# Side-chain chemistry at a minibinder interface with YoeB

The site on YoeB, a bacterial endoribonuclease, poses a mixed chemical problem. Exposed aromatic and aliphatic side chains lie among arginines, lysines and polar loops, so a binder must cover nonpolar surface while replacing the water around nearby charges and backbone groups. All structures and binding outcomes described here are computed predictions, and none comes from an experiment.

Target sequence: MWKIDFSQRVLKDAKKIKSANLDSNLKDLLDILKVNPYQPPYEKLSGNLKKYYSRRINIQHRLVYSIDEENQVIKVVSIWSHINKS

Starting minibinder, 91 residues: MTERELKIAFGKYVKENLLGAVKEAEGKDLTEEEGDKLSKLQAEVINKFLSENPVSDELLEVFVELVFSFLNDLADGSAEEVFDNFIKELQ

Predicted starting complex, target first:
């Protein structure tokens, strides 16, 4: 089973994002990653960012992470938000 | 290149290449398609920057976290202020 590693910035960002669907969608995503970080659907970023993966959490947010296979750790680097000020 | 030099170069590059698109989107409720297009543009600009400014794998990890942190700040704030504060913080 894979370990999930969160940066302090990601933890701060997660606390700001309070919506009915974010917490449950994120938990479901993390449960999937703990079992198999390669299980679709996901996007692999391209070019110089090809070590990083992106999964949609909701309309506004994506989880961005890298996979350390040697240590079996998933390093979450961002809950990536696009601009939406509704 | 040092981490500081990389951050300064990145700030100038994304201001020149992203600020217009970010300001155009500011204050709007974007559709899922519009948001994905903006995210794709952001990733393309970052990739072009890294192609022009190669870094070690260690520095890349630090930089990627900084980049996504910066993109999230753009989502929360006034784009021009976020860019200006980012550059000022690195001095």
């Amino acid at each position: 089973m894979w370990k999930i590693d969160f940066s302090q910035r990601v933890l701060k960002d997660a606390k700001k994002i309070k919506s009915a669907n974010l917490d449950s969608n994120l938990k479901d995503l993390l449960d999937i990653l703990k079992v198999n970080p390669y299980q679709p659907p996901y996007e692999k970023l391209s070019g110089n960012l090809k070590k990083y993966y992106s999964r949609r959490i909701n309309i506004q947010h994506r989880l961005v992470y890298s996979i350390d296979e040697e240590n079996q750790v998933i390093k979450v680097v961002s809950i990536w938000s696009h601009i939406n000020k509704s | 290149m040092t981490e500081r030099e990389l951050k300064i170069a990145f700030g100038k590059y994304v201001k020149e290449n992203l600020l217009g698109a970010v300001k155009e989107a500011e204050g709007k409720d974007l559709t899922e398609e519009e948001g994905d297009k903006l995210s794709k543009l952001q990733a393309e600009v970052i990739n072009k920057f890294l192609s022009e400014n190669p870094v070690s794998d260690e520095l890349l990890e630090v930089f990627v976290e900084l980049v996504f942190s910066f993109l999230n700040d753009l989502a929360d704030g006034s784009a021009e202020e976020v860019f200006d504060n980012f550059i000022k913080e690195l001095q």

Each design is made from, and compared with, the best one so far, called the template. Substituted positions always belong to the binder.

## Helix 2 and the target's N48 loop

Design 1 changes N to D at position 47, L to I at position 50 and F to M at position 70, and the calculation strongly favors it. In helix 2, N47 hydrogen-bonds to the backbone of target S46 and N48 and rests against L49. D47 concentrates on target G47 and N48, adding a hydrogen bond between its side chain and that of N48, whose amide is a natural donor for a carboxylate. I50 keeps the contact with target N48, and M70 grazes target R9. The whole binder also shifts, so no single substitution can take the credit. This design becomes the template.

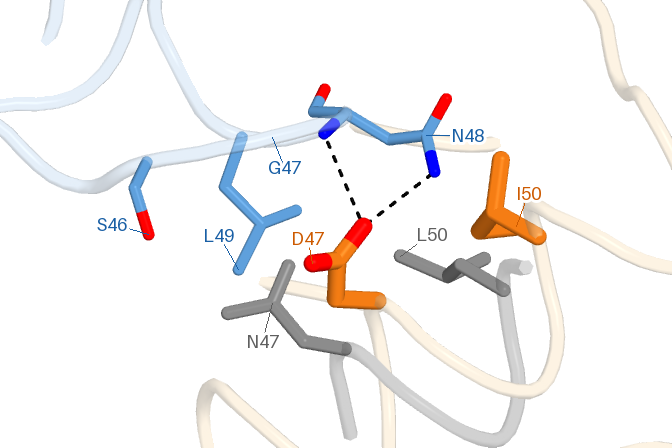
N to D at position 47 and L to I at position 50 beside target S46, G47, N48 and L49, with old side chains gray, new ones orange and target residues blue. Here and below, any dashes link polar atoms that lie close in one sampled model; the description keeps to bonds found in a majority of the models.

## Helices 2 and 3 across the target's strands

Design 2 combines L to M at position 30, L to F at position 71 and N to E at position 72, which is expected to hurt binding badly. In helix 3, N72 hydrogen-bonds to target D13 and the backbone of I79 and S81. E72 keeps only the S81 bond and puts a negative charge beside D13, a plausible source of the penalty. F71 loses the leucine's contact with target W80, and M30 loses a backbone pairing with target H82.

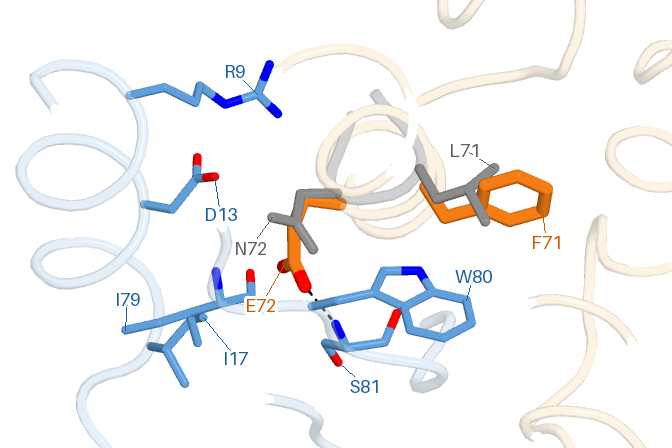
N to E at position 72 and L to F at position 71, with target D13, I79, W80 and S81.

Design 3 carries K to N at position 28, S to L at position 39, L to Y at position 60 and E to P at position 89. Predicted binding is greatly diminished. Y60 trades nonpolar contact with target L49 and Y52 for a hydrogen bond to the N48 backbone, and P89 gives up a salt bridge to target R9. N28 loses a backbone bond to target N84, while L39 only brushes target R62. Any of these losses may contribute.

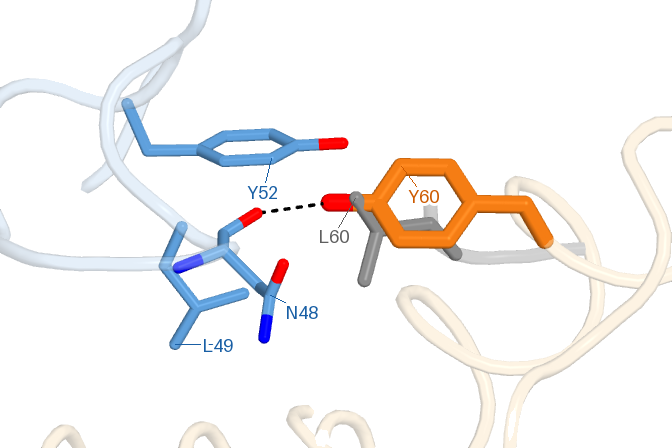
L to Y at position 60, with target N48, L49 and Y52.

With L to N at position 60, V to F at position 64 and S to Q at position 69, design 4 is strongly disfavored by the calculation. No reliable bound arrangement emerges. In the template, binder L60 and V64 lie against target Y52, and S69 fits against target R9 while hydrogen-bonding to S78. Added polarity at 60 or bulk at 64 and 69 may keep helix 3 from seating.

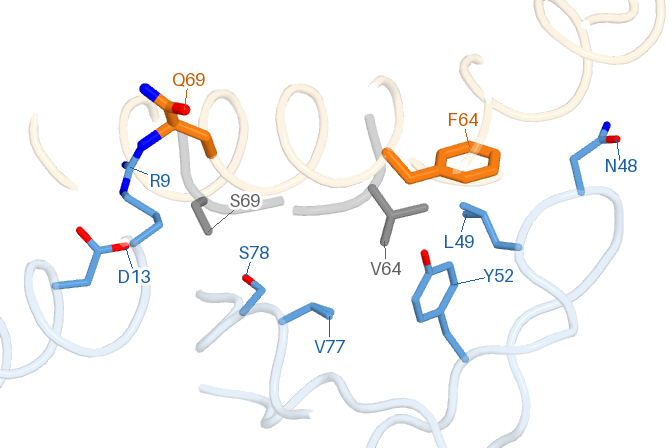
V to F at position 64 and S to Q at position 69, with target R9, Y52, V77 and S78.

Design 5 changes E to D at position 32, D to L at position 47, E to M at position 61 and S to Q at position 69. The set is expected to hurt binding severely, and the binder cannot be placed with confidence. Leucine cannot make the side-chain hydrogen bonds of D47 to target N48. Q69, shared with design 4, is another suspect, though neither substitution is tested alone.

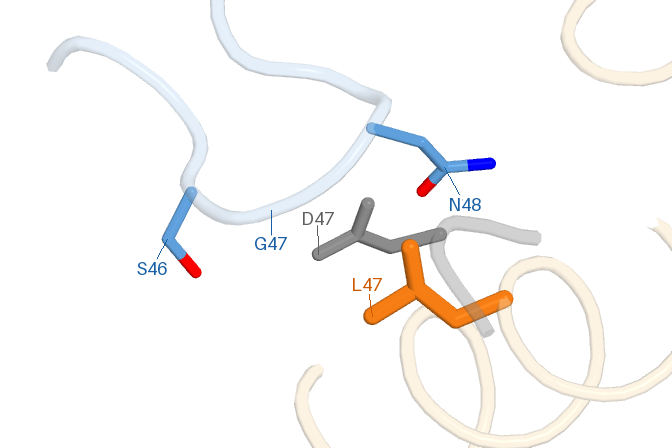
D to L at position 47, with target S46, G47 and N48.

In design 6, A to K at position 25, L to P at position 71 and A to L at position 75 are predicted to diminish binding sharply. The modelled complex is too uncertain to show new contacts. In the template, L71 meets target W80 from within helix 3, which proline could distort because it lacks a backbone amide hydrogen.

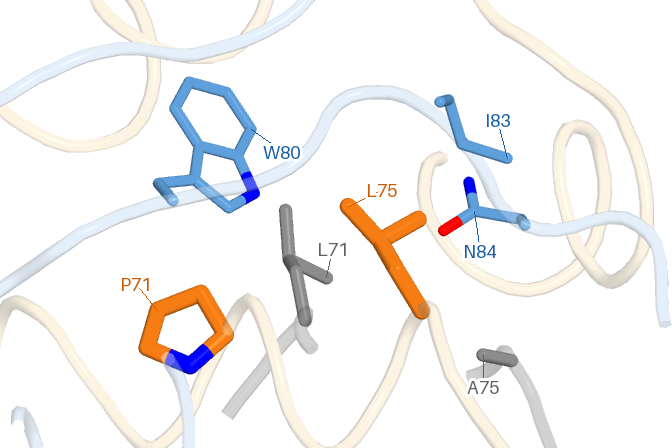
A to L at position 75 and L to P at position 71, laid onto the template's pose, with target W80, I83 and N84.

## The binder's first loop and the target's tail

Design 7 makes L to I at position 19, D to E at position 29, E to D at position 81 and F to L at position 83. The calculation disfavors it heavily. Of the original residues, only D29 steadily touches the target, lying against I83 and K85 and hydrogen-bonding to the backbone of N84 and K85. E29 loses all of this, and nearby backbone bonds to target H82 and N84 also disappear. The other substitutions may act through the binder's own fold.

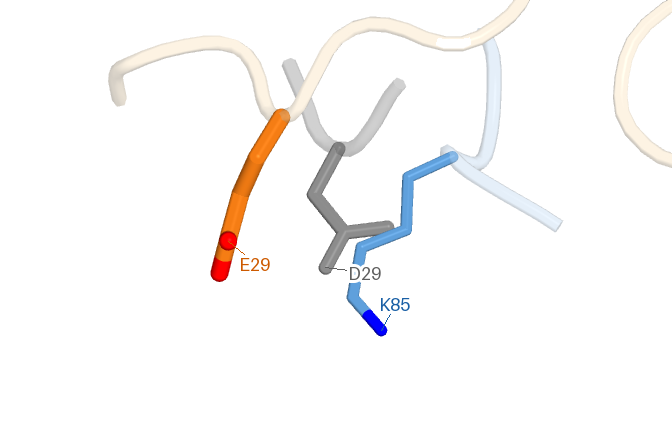
D to E at position 29 near target K85, with the old binder laid onto the new pose.

Design 8 repeats D to E at position 29, with Q to L at position 42, A to I at position 43 and I to V at position 50. Predicted binding is essentially unchanged, and the template stays. E29 retains only target I83, while I43 gains nonpolar contact with target L45 and L49. L42 has no steady partner, and V50 still meets target N48. Gains may offset losses, or E29 may not be the main cause of the result in design 7.

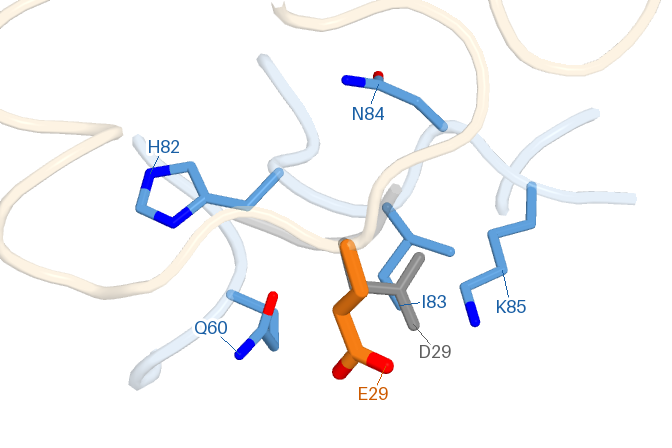
D to E at position 29, with target H82, I83, N84 and K85.

## The surface around target W80

Design 9 introduces E to V at position 32, L to R at position 38 and F to W at position 68, and is expected to hurt binding. V32 touches target I59 but forfeits the salt bridge to R56. R38 keeps contact with target W80 while bringing positive charge toward a basic surface. W68 adds target L49 and W80 to the phenylalanine's partners, target L45 and V64, but binder L71 loses W80. Poorer charge matching or crowding may outweigh the wider coverage.

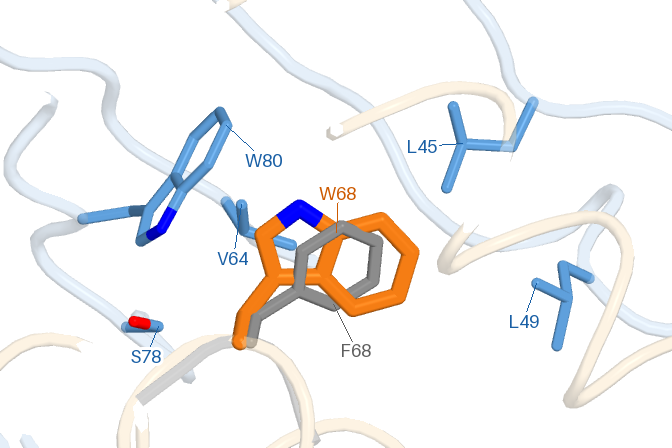
F to W at position 68, with target L45, L49, V64, S78 and W80.

In design 10, L to I at position 6, Q to L at position 42, K to E at position 48 and E to D at position 58 are predicted to boost binding. None of the new side chains steadily touches the target, so direct contacts do not explain the gain. Elsewhere, binder F68 reaches target W80 and the E32 backbone bonds to target R62, although binder D36 loses its salt bridge to target R56. The charge reversal at 48 might suit the basic site from a distance. All four substitutions enter the template.

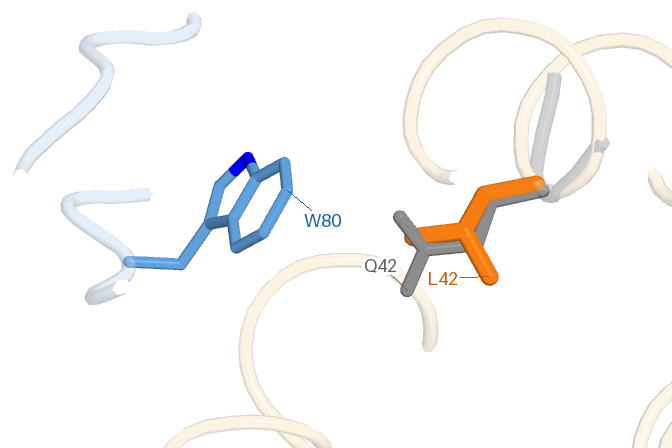
Q to L at position 42, with target W80.

## The target's tail and basic residues

Design 11 changes only G to Q at position 27 and is favored by the calculation. At the end of helix 1, G27 skims target N84 and K85, whereas Q27 has no steady partner. Bonds from neighboring residues to target N84 are lost, but the binder's T31 backbone bonds to target H82, D36 regains target R56, and L38 meets target W80. The benefit seems indirect, perhaps because glutamine restricts the backbone and repositions the following loop. This becomes the template.

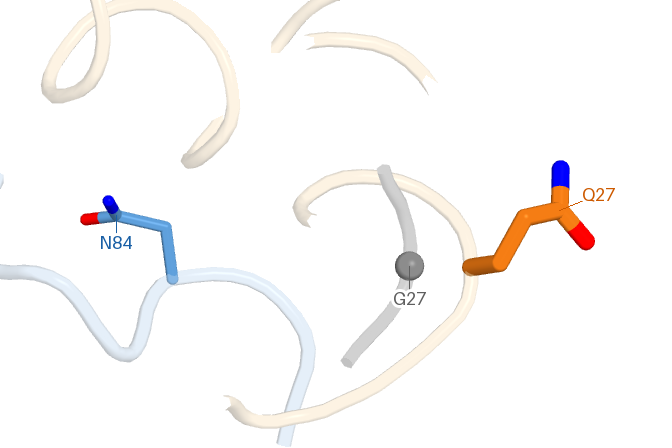
G to Q at position 27, with target N84.

Design 12 combines D to W at position 36, S to L at position 39, L to D at position 74 and G to M at position 77, and is predicted to diminish binding greatly. W36 spreads over target E43, L45, S54 and R62 but loses the aspartate's salt bridges to R56 and R62. L39 still meets target W80, D74 grazes target K85, and the M77 backbone bonds to that lysine. Backbone bonds from binder T31 and E32 also vanish. The added bulk apparently cannot replace these polar pairings.

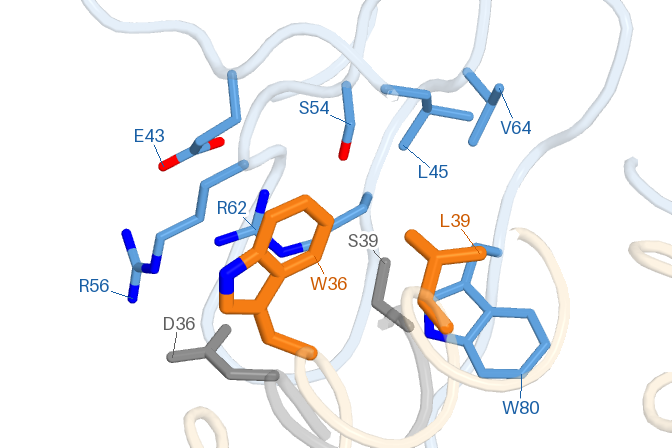
D to W at position 36 and S to L at position 39, with target E43, L45, R56, R62 and W80.

A to H at position 75, in design 13, is expected neither to help nor to hurt. Histidine keeps the alanine's contact with target K16 and adds a hydrogen bond to its backbone, while binder E61 loses a salt bridge to target K75. The effects may cancel, and the substitution is not kept.

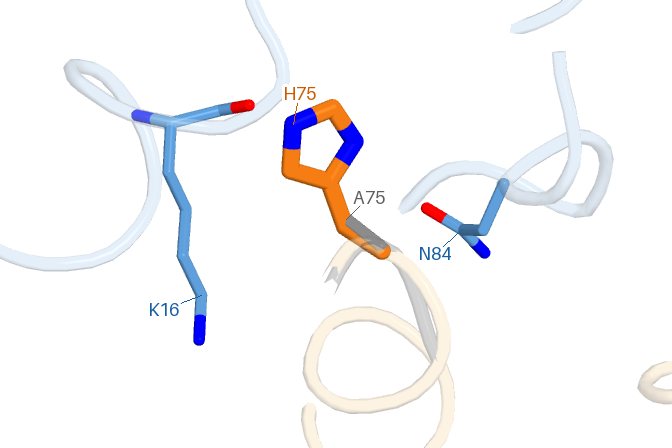
A to H at position 75, with target K16 and N84.

Design 14, E to D at position 26, leaves predicted binding about level. D26 forms a salt bridge with target K85, which E26 only brushes, and the bridge from binder E61 to target K75 again drops out. Exchanging one surface ion pair for another may be worth little. The template stands.

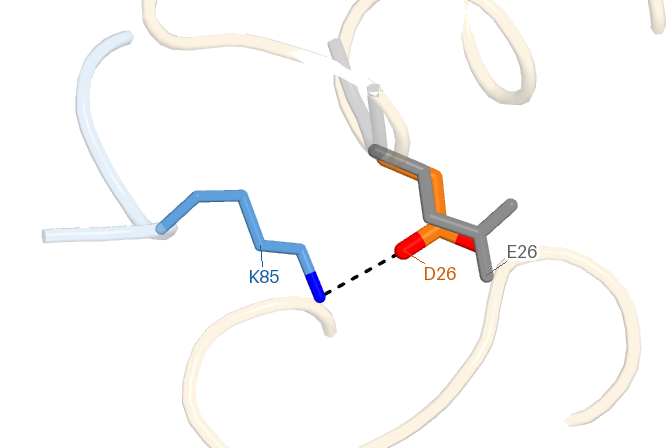
E to D at position 26, with target K85.

Design 15 makes E to D at position 32, and the calculation shows no clear preference. The shorter acid gives up close packing against target R56 and I59 but preserves the R56 salt bridge and the backbone bond to R62. Charge thus appears to matter more than length, which also suggests that this substitution is not the main problem in design 5. The template keeps E32.

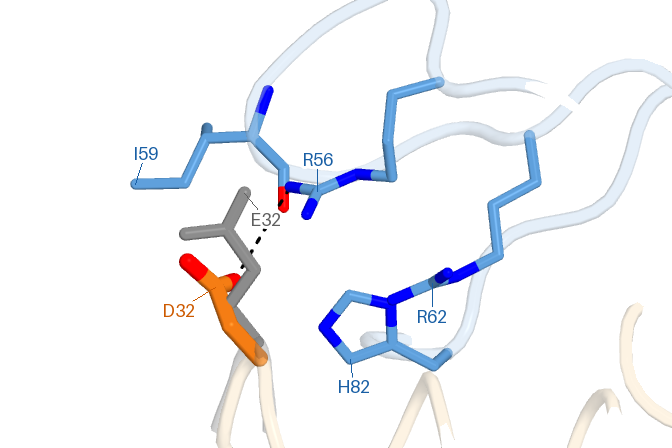
E to D at position 32, with target R56, I59, R62 and H82.

## The middle of helix 3

F to P at position 68, in design 16, is expected to hurt binding severely. F68 covers target L45, V64 and W80, whereas P68 reaches only target S78 and W80, and the distant backbone bonds of binder T31 and E32 are lost. Proline probably both uncovers the nonpolar patch and disturbs the helix.

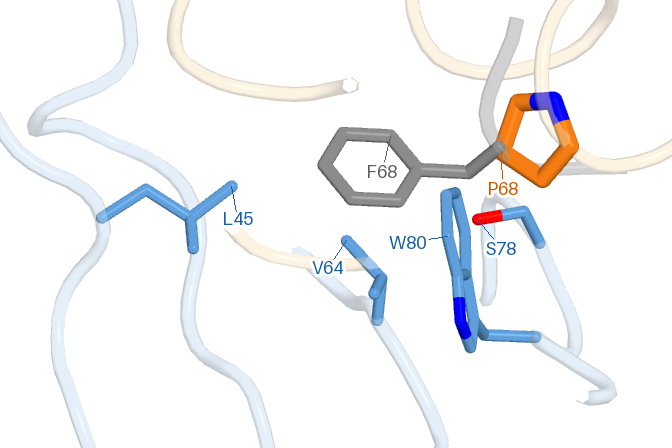
F to P at position 68, with target L45, V64, S78 and W80.

## The whole interface

Design 11 is the best overall, strongly favored by the calculation over the start and with a confidently predicted interface. It carries the substitutions of designs 1, 10 and 11.

Final sequence: MTEREIKIAFGKYVKENLLGAVKEAEQKDLTEEEGDKLSKLLAEVIDEFISENPVSDDLLEVFVELVFSMLNDLADGSAEEVFDNFIKELQ

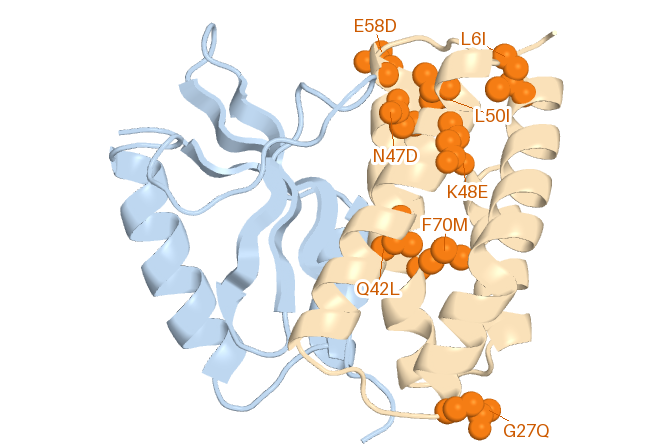
The final complex, with the target pale blue, the binder pale orange and side chains that differ from the start as orange spheres.

The predictions favor a nonpolar center bordered by acids. Binder F68 covers target L45, V64 and W80, while aliphatic residues at binder positions 46, 60 and 64 cover target L49 and Y52. Acids at binder positions 32, 36 and 89 pair with target R56, R62 and R9, and either acid serves at 32. Polar sites appear to need matched partners: aspartate at 47 for target N48, an amide at 72 for target D13 and nearby backbone, and a small hydroxyl at 69 for target S78. Glutamine is favored over glycine at 27 even without a steady contact.

The calculation disfavors designs that put proline in helix 3, remove the acids facing arginines, make position 72 acidic or enlarge closely fitted side chains. Most of these preferences are inferred from combined substitutions, and those at positions 27, 32 and 68 have the most direct support.